# A nanobody against a Roseateles substrate-binding domain

This site posed a problem of mixed chemistry. On the target, a transporter substrate-binding domain-containing protein from Roseateles, exposed nonpolar side chains lay among arginines, a lysine and glutamates. A binder had to cover the greasy surface while leaving the nearby charges either solvated or paired.

Target sequence: MALCAPAASACDRPLRVAMGQFPPYILRDARGAASGAEPELLRAILQQAGCQLEIVPDLPRKRRYAMFLAGELDILLAASETVERREVAWFTPPYRMETTAWFALPARAAALRELDGFGAVLQRRVPLVTQNLGWFGVEYATLLPQLQQAKLISQYENTRQGLSMLLAARGEILMADRGATLYEAAQRGLELVELPFVPAREPVHLMLSKKSVSEADARAIGNALQQLEERGVLKEIRGRYGLR

Starting nanobody: QVQLVETGGGLVQPGGSLRLSCTASGFTSNVPYDNWVRQAPGKGLEWLSGINRSGTKIYYADSVKGRFTISRDNAKNTLYLQMNSLQPDDTAVYFCAKVLVVEVDDDKLAVIVIWGQGTQVTVSS

Predicted starting complex, target first:
């Protein structure tokens, strides 16, 4: 008599993730429906794993993280893998790249294209429009106090504001997320020049709460991600949003 | 209090090699990133390389990639920079820098950088 093991379904309840407004990655409509690269990637991955998704309203980062640690949220998006985070979370393989870019207005781009790092910015005293307390890689972080002391930093809270500050000459370079900046420029019909220097390019992962997601379920989600990547499904989704 | 001491600088001929060390004292925990930065005479700061706490993420500036190797020994709380194929334009004061990331107000992060005193490297015939 042949025994057929039942197919195990990963995740015995919907997995909870907070999503705010961050085009083109996340768009929320008036009814709370989520669209964009992140929900599309995440839905594909979880569907492949046999898991359901529950998208909840956004929360401030600190509160979102506290709820994740408590097992009240199951997923954090676009996370960098660190030793500290591995203590509290399972990490999937990367599902996209996060790219920080430098943008200039066309009239200034030729003068700025030779900049090859933040040391050159400091030496030539080129004002930057950058995110308030944002993380843009280890080189930026290392030289940030010097840039601040030289009064070369003007800060934005979101990409739309940052673009407005560049247009208002609050700096010569906008440093921002590449995908979001290109989206906002297109929405406004604005021409920006992407400079050659790339401040940061990092793989990002899904973080799964160890408090609320079993190792077996995390492994199933990671395998599903890997399978979709091998089949080109995730690449196709990323491509439709201009992402890598 | 944290003190960073660089050693291993000196005079070397073109094509030569040096190994810089940076030893931390008074430091209570590993920081997320250790870095090497240099400043040539009359020039600005040039970031060279960074390494994360576990040694699993390593970054190099294009100007030194392939010639310099960063590493760390967490048991000795020591950061290293192996410098090969040195050229005269590598002449500079070399600093180690430790980057601490601290959380401030409503999910915002601040960066504190602790610098060493520097060690002179001179590449000359």
């Amino acid at each position: 008599m042949a025994l057929c093991a039942p197919a195990a379904s990963a995740c015995d309840r919907p997995l909870r993730v907070a999503m705010g407004q961050f085009p083109p990655y996340i768009l929320r409509d008036a009814r709370g429906a989520a669209s964009g690269a992140e929900p599309e990637l995440l839905r594909a991955i979880l569907q492949q794993a046999g898991c359901q998704l529950e998208i909840v309203p956004d929360l401030p980062r600190k509160r979102r993280y506290a709820m994740f640690l408590a097992g009240e949220l199951d997923i954090l998006l676009a996370a960098s893998e660190t030793v500290e985070r591995r203590e509290v979370a399972w990490f999937t393989p990367p599902y996209r790249m996060e790219t920080t870019a430098w943008f200039a207005l066309p009239a200034r781009a030729a003068a700025l294209r030779e900049l090859d790092g933040f040391g050159a910015v400091l030496q030539r005293r080129v004002p930057l429009v950058t995110q308030n307390l944002g993380w843009f890689g280890v080189e930026y972080a290392t030289l940030l106090p010097q840039l601040q002391q030289a009064k070369l930093i003007s800060q934005y809270e979101n990409t739309r504001q940052g673009l407005s500050m560049l247009l208002a000459a609050r700096g010569e370079i906008l440093m921002a997320d590449r995908g979001a900046t290109l989206y906002e420029a297109a929405q406004r019909g604005l021409e920006l020049v992407e400079l050659p220097f790339v401040p940061a390019r990092e793989p990002v992962h899904l973080m799964l709460s160890k408090k609320s997601v079993s190792e077996a379920d995390a492994r199933a989600i990671g395998n599903a991600l890997q399978q979709l990547e091998e089949r080109g499904v995730l690449k196709e989704i990323r491509g439709r949003y201009g992402l890598r | 209090q944290v003190q960073l001491v660089e050693t291993g600088g000196g005079l070397v001929q073109p094509g030569g090699s040096l190994r810089l060390s940076c030893t931390a004292s008074g430091f209570t925990s590993n920081v997320p990133y250790d870095n090497w930065v240099r400043q040539a005479p009359g020039k600005g700061l040039e970031w060279l390389s960074g390494i994360n706490r576990s040694g699993t993420k390593i970054y190099y500036a294009d100007s030194v990639k392939g010639r310099f190797t960063i590493s760390r020994d967490n048991a000795k709380n020591t950061l290293y920079l192996q410098m090969n194929s040195l050229q005269p334009d590598d002449t500079a004061v070399y600093f180690c820098a430790k980057v601490l990331v601290v959380e401030v107000d409503d999910d915002k992060l601040a960066v504190i950088v602790i610098w060493g005193q520097g060690t002179q490297v001179t590449v000359s015939s």

None of these binders was made or assayed, so every structure and outcome is a prediction. Numbering is sequential along each chain and follows no antibody scheme. Each round changed the best design so far, the incumbent, and was judged against it.

## CDR1 and CDR2

In round 1, introducing Y33L and Y59G was predicted to lower binding sharply. The binder's Tyr33 had rested against target Trp135 and Val138, while its Tyr59 touched Val138 and hydrogen-bonded to Glu202. The variant could not be placed reliably, so its contacts were unknown. Losing both rings probably uncovered the nonpolar patch, and the starting design stayed.

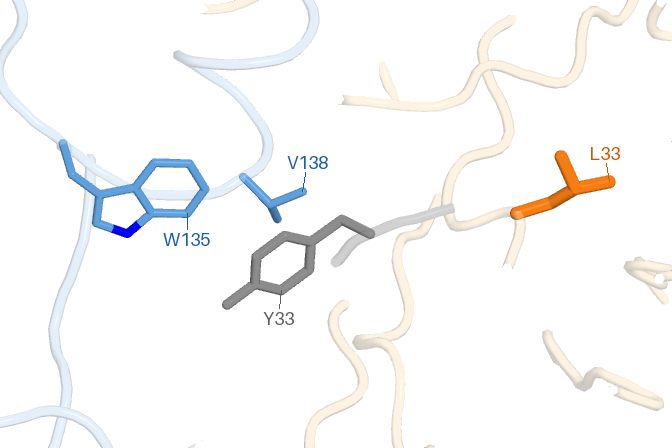
Y33L laid onto the earlier pose, with the old side chain gray, the new one orange, and target Trp135 and Val138 blue. The close-ups each come from a single predicted structure, whose polar contacts are dashed; a bond that most other predictions lack is treated as absent in the text.

The V31E and S54D substitutions of round 2 enhanced predicted affinity and were carried forward. In CDR2, Ser54 had only grazed target Val83, whereas Asp54 settled against it and formed a salt bridge with Arg86. In CDR1, Glu31 brushed target Thr82 and Glu84, where Val31 had no lasting partner. The new charge pair was a plausible contributor, though neither change was tried alone.

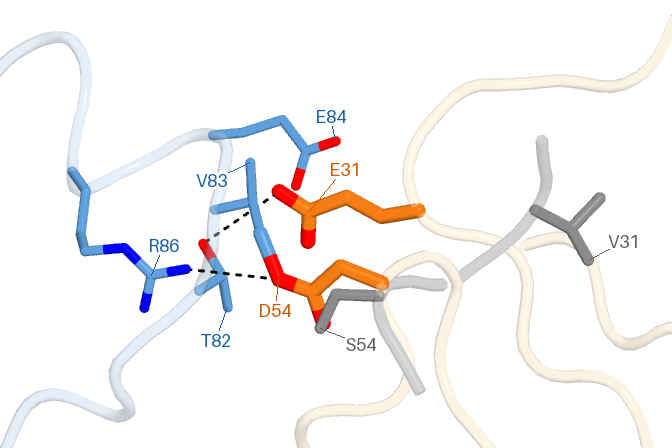
S54D and V31E beside target Thr82, Val83, Glu84 and Arg86.

## The tip of CDR3

After V104L, D107I and K108L in round 3, the modelled interface was plausibly as stable as before. The binder's Ile107 leaned on target Arg61, which Asp107 had only skimmed, Leu108 kept the lysine's contact with target Leu133, and position 104 remained unengaged. Framework Leu45 lost target Leu143 and Gln146, perhaps offsetting any gain. Nothing was kept.

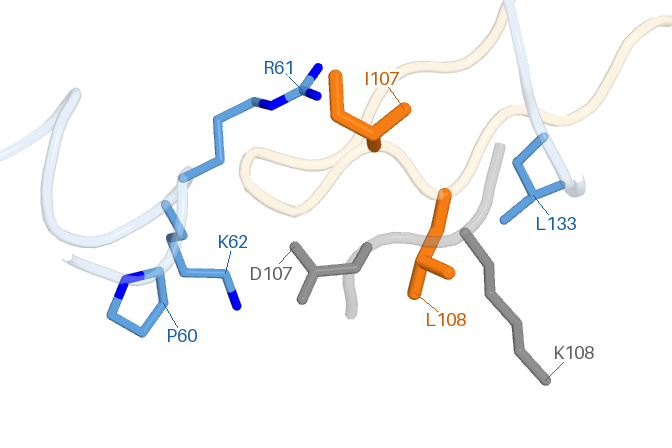
D107I and K108L near target Pro60, Arg61, Lys62 and Leu133.

Introducing D105G with D107I in round 4 was expected to leave binding intact, and the incumbent stood. Ile107 again met target Arg61, and the previously free position 105 grazed target Tyr65 and Arg85. The binder's Asp106 paired with Arg61, its Lys108 moved from target Leu133 to Trp135, and its Trp115 reached target Leu143. The contacts shifted without evident profit.

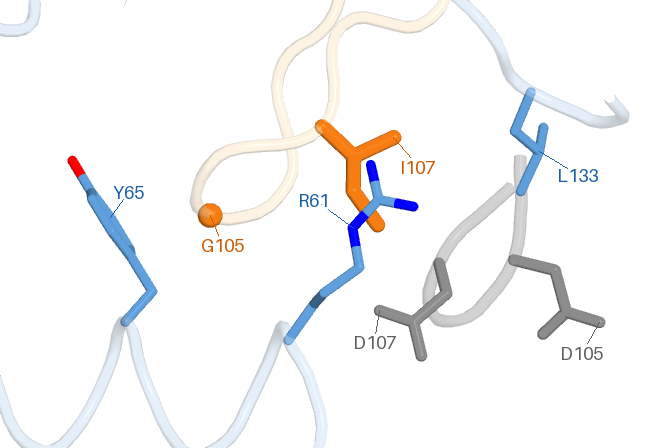
D107I and D105G near target Arg61, Tyr65 and Leu133, with the old binder laid onto the new pose.

## Around target Trp135, Val138 and Thr142

Round 5's Y33W and R53F substitutions were neutral for predicted affinity and were not retained. The binder's Trp33 covered target Trp135 and Val138 as the tyrosine had, suggesting that another aromatic ring could serve. Its Phe53 gave up the arginine's salt bridge to target Glu84 and found no steady partner. Binder Asp54 also lost target Arg86, and binder Tyr59 lost Val138, so either these contacts were dispensable or the larger ring compensated.

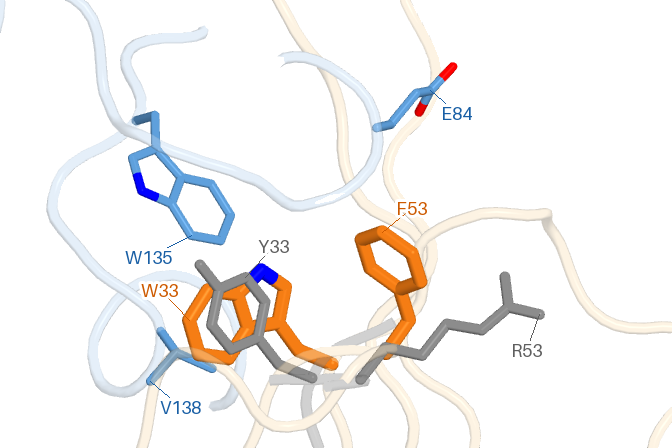
Y33W and R53F with target Glu84, Trp135 and Val138.

The computed interface after R53Y and V113E, in round 6, was plausibly far less stable, and the pair was dropped. The binder's Val113 had sat against target Thr142 and Pro145; Glu113 held neither, and Tyr53 lost the bridge to target Glu84. Binder Asn35 no longer nestled against Thr142, and binder Asp62 came near the like-charged target Asp116. Since an aromatic at 53 had just been tolerated, the likelier cause was a carboxylate in the valine's largely nonpolar seat.

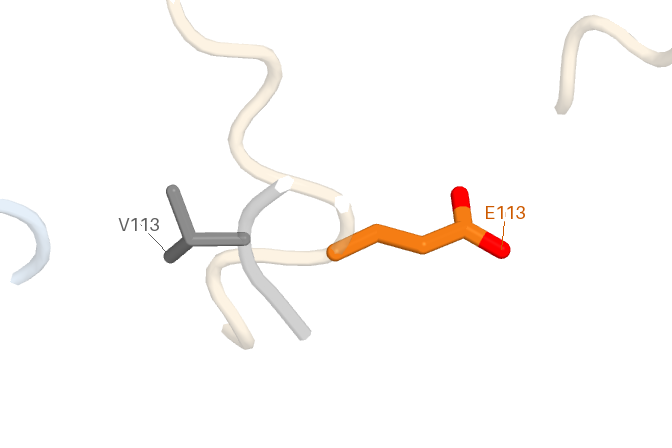
V113E, with the old binder laid onto the new pose and no target residue close enough to draw.

In round 7, introducing N35V and V99H was predicted to weaken binding greatly, leaving the incumbent in place. The binder's Val35 still touched target Thr142 but could not make the asparagine's hydrogen bond. Its His99, replacing a valine that lay against Thr142, hydrogen-bonded to that threonine and contacted target Val138 and Ala141. The contacts alone did not explain so large a loss; perhaps the histidine was too bulky or costly to desolvate.

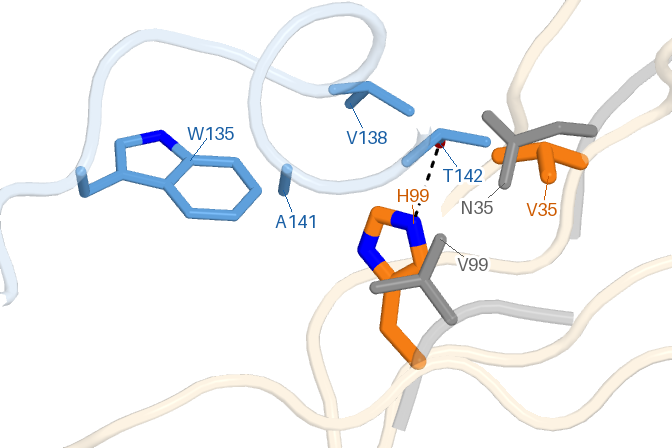
V99H and N35V among target Trp135, Val138, Ala141 and Thr142.

The Y33R and R53Q substitutions of round 8 severely reduced predicted affinity and were discarded. They removed the ring lying on target Trp135 and Val138 and the charge paired with target Glu84, and no dependable binding geometry emerged. Round 5 had survived losing that salt bridge, which pointed to position 33, where a flexible cation seemed a poor replacement for an aromatic face.

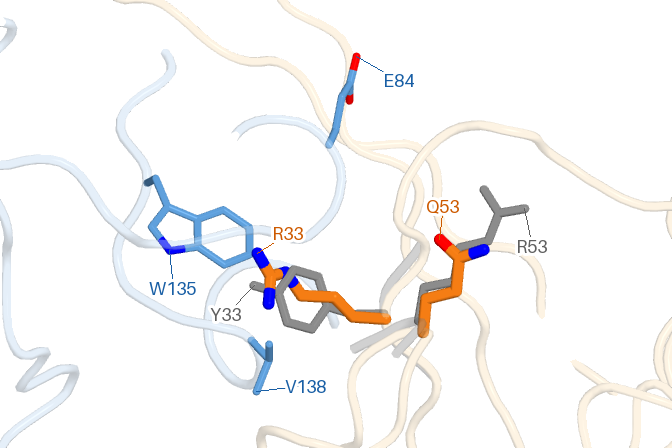
Y33R and R53Q with target Glu84, Trp135 and Val138.

## CDR3 and the target's basic residues

With N30G, D106G and D107I in round 9, the modelled interface was plausibly more stable, and this variant became the incumbent. The binder's Asp106 had paired with target Lys62; Gly106 instead hydrogen-bonded through its backbone to target Arg85, which also gained a salt bridge from binder Glu103. Ile107 lay on target Arg61, and Gly30 newly brushed target Glu84. D107I had appeared in two neutral rounds, so glycine's backbone freedom may have helped the loop reach Arg85, although no change was isolated.

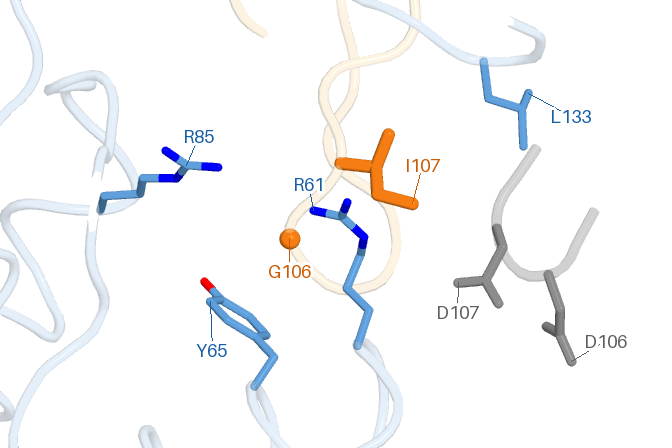
D107I and D106G near target Arg61, Tyr65, Arg85 and Leu133, with the old binder laid onto the new pose.

Introducing E103D and K108L in round 10 was predicted to raise binding, and both were kept. The binder's shorter Asp103 preserved the bridge to target Arg85 and added a hydrogen bond to Tyr65. Its Lys108 had by now been resting on target Trp135, and Leu108 extended that contact to Thr82 and Arg85. Binder Glu31 also gained hydrogen bonds to the target backbone at Val83 and Glu84. K108L had been part of neutral round 3, so any benefit from leucine probably depended on the surrounding loop.

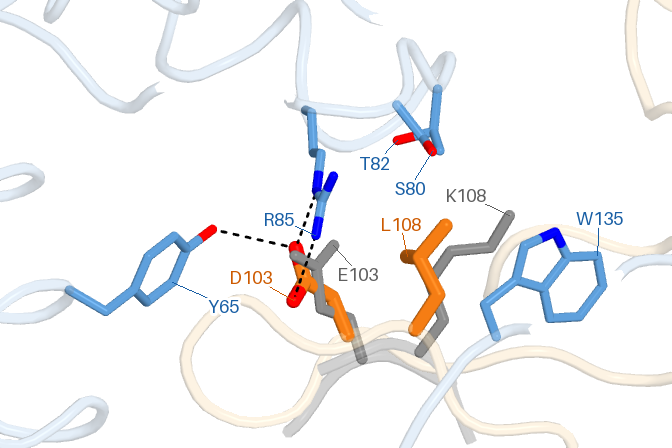
K108L and E103D with target Tyr65, Ser80, Thr82, Arg85 and Trp135.

In round 11, the V104L and L109V substitutions made no clear difference to computed affinity and were set aside. Unlike the valine before it, binder Leu104 reached target Leu133, and its backbone hydrogen-bonded to target Arg61. The shortened Val109, however, nearly let go of Leu133, so one nonpolar contact seemed to have been traded for another.

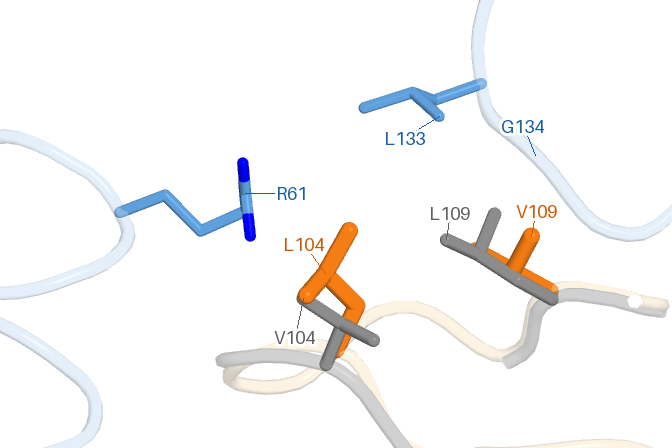
L109V and V104L near target Arg61, Leu133 and Gly134.

The predicted interface after round 12's S29P and D105G was plausibly about as stable as the incumbent's, and neither was adopted. Binder Pro29 lost the serine's faint touch on target Glu84. Binder Asp105 had lain against target Lys62, whereas glycine only skimmed Arg61, Lys62 and Tyr65. Both original side chains appeared to contribute little.

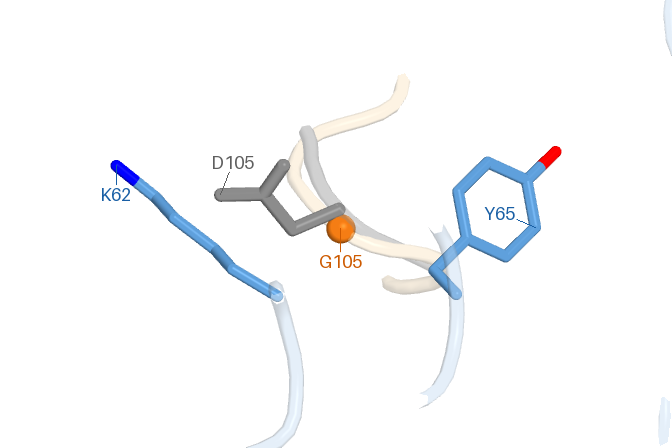
D105G beside target Lys62 and Tyr65.

Introducing D105G with A110P in round 13 was expected to leave binding much as it was, so the incumbent remained. Gly105 again loosened the contact with target Lys62, Pro110 sat on target Ala141 as alanine had, and binder Ile107 picked up target Gly134. The loop apparently accommodated proline's restricted backbone without benefiting from it.

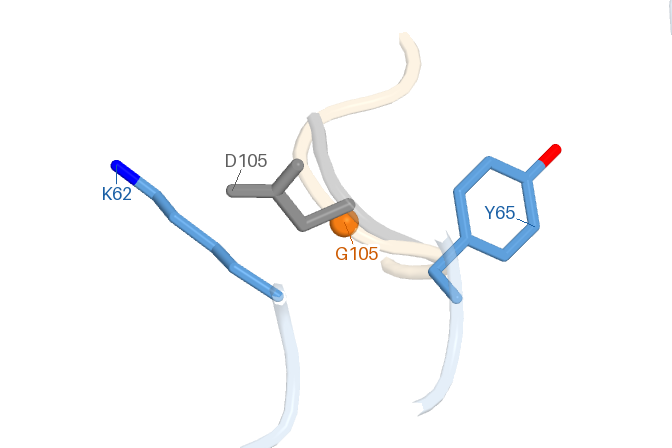
D105G with target Lys62 and Tyr65.

## Target Thr142 and the CDR2 edge

The N35R and D54N substitutions of round 14 cut predicted affinity drastically and were not kept. The variant had no trustworthy placement on the target. Binder Asn35 had fitted against target Thr142 and hydrogen-bonded to it, in a space probably too small for arginine. Neutralizing binder Asp54 also removed the charge that had paired with target Arg86.

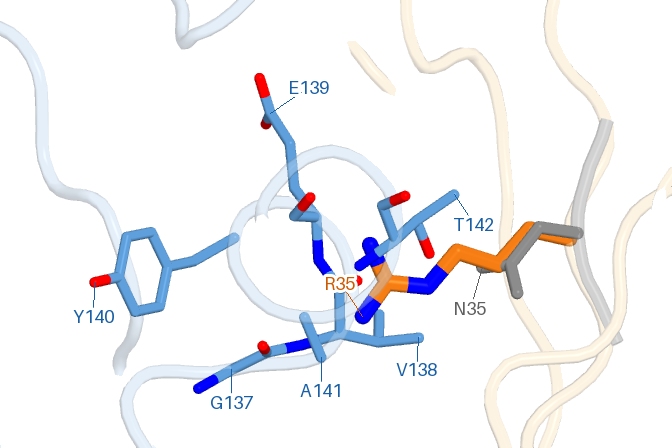
N35R laid onto the earlier pose, beside target residues Gly137 through Thr142.

After R53S and L109I in round 15, the modelled interface was plausibly no more or less stable, and the incumbent stayed. Binder Arg53, which by then lay on target Val83 without a salt bridge, became a serine that hardly reached it. Ile109 retained the leucine's contact with target Leu133. New backbone hydrogen bonds from binder Val104 and Asp105 to target Arg61 brought no evident advantage.

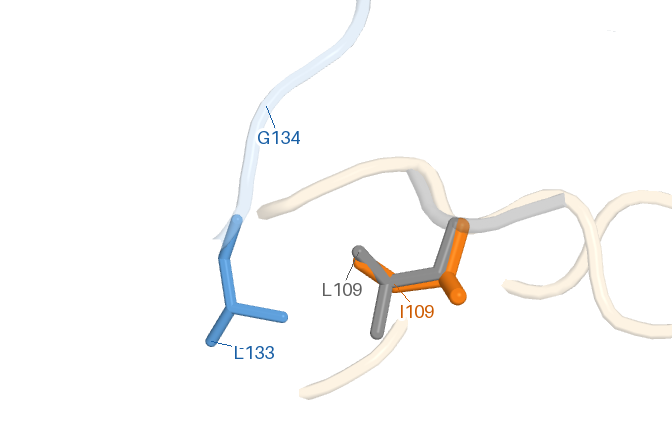
L109I beside target Leu133 and Gly134.

In round 16, introducing N35L and D54Y was predicted to lower binding steeply, and both were rejected. Binder Leu35 touched target Val138 and Thr142 but offered no hydrogen bond. Binder Tyr54 stayed on target Val83 without the bridge to Arg86, while the binder's Glu31 and Arg53 lost their packing against Val83. Every replacement of Asn35 had accompanied a large loss, whereas round 5 had tolerated losing the Arg86 bridge. That implicated the asparagine, though it was never changed alone.

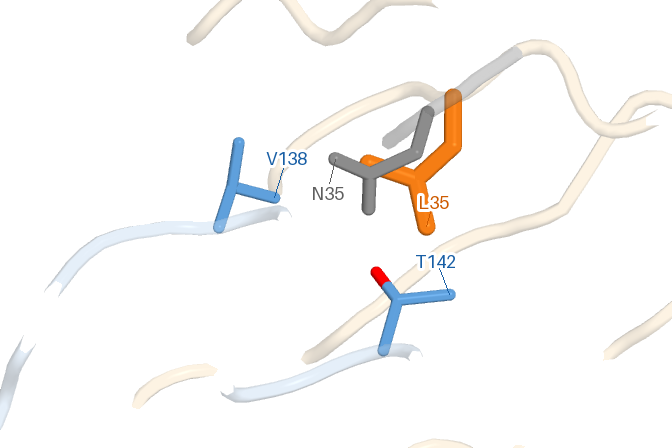
N35L with target Val138 and Thr142.

## The interface as a whole

The best design was that of round 10, carrying N30G, V31E, S54D, E103D, D106G, D107I and K108L. It was predicted to bind far better than the starting nanobody, through a confidently modelled interface.

Final sequence: QVQLVETGGGLVQPGGSLRLSCTASGFTSGEPYDNWVRQAPGKGLEWLSGINRDGTKIYYADSVKGRFTISRDNAKNTLYLQMNSLQPDDTAVYFCAKVLVVDVDGILLAVIVIWGQGTQVTVSS

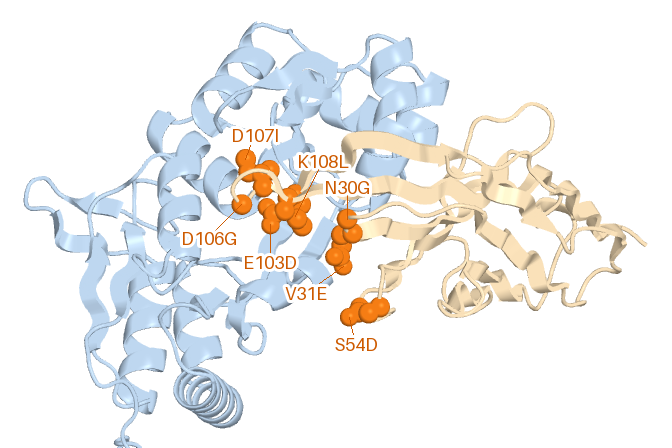
The final complex, with the target pale blue, the binder pale orange, and side chains that differ from the start as orange spheres.

The predictions favored a conserved core on the binder: an aromatic at 33 over target Trp135 and Val138, a small hydrogen-bonding asparagine at 35 against target Thr142, and compact valines at 99 and 113 beside that threonine. The binder's Trp47, Tyr59 and Trp115 completed this face. Because changes always came in groups, these assignments remained inferences.

Around that core, they favored aspartates at binder 54 and 103 facing target Arg86 and Arg85, Glu31 reaching the target backbone, glycine at 106 offering its own backbone to Arg85, and branched nonpolar residues at 107 to 109 against target Arg61, Leu133 and Trp135. Binder positions 29, 53, 104, 105 and 110 appeared more forgiving. The models argued against stripping the rings from binder 33 and 59, putting a greasy or long charged side chain at 35, or placing histidine at 99 or an acid at 113.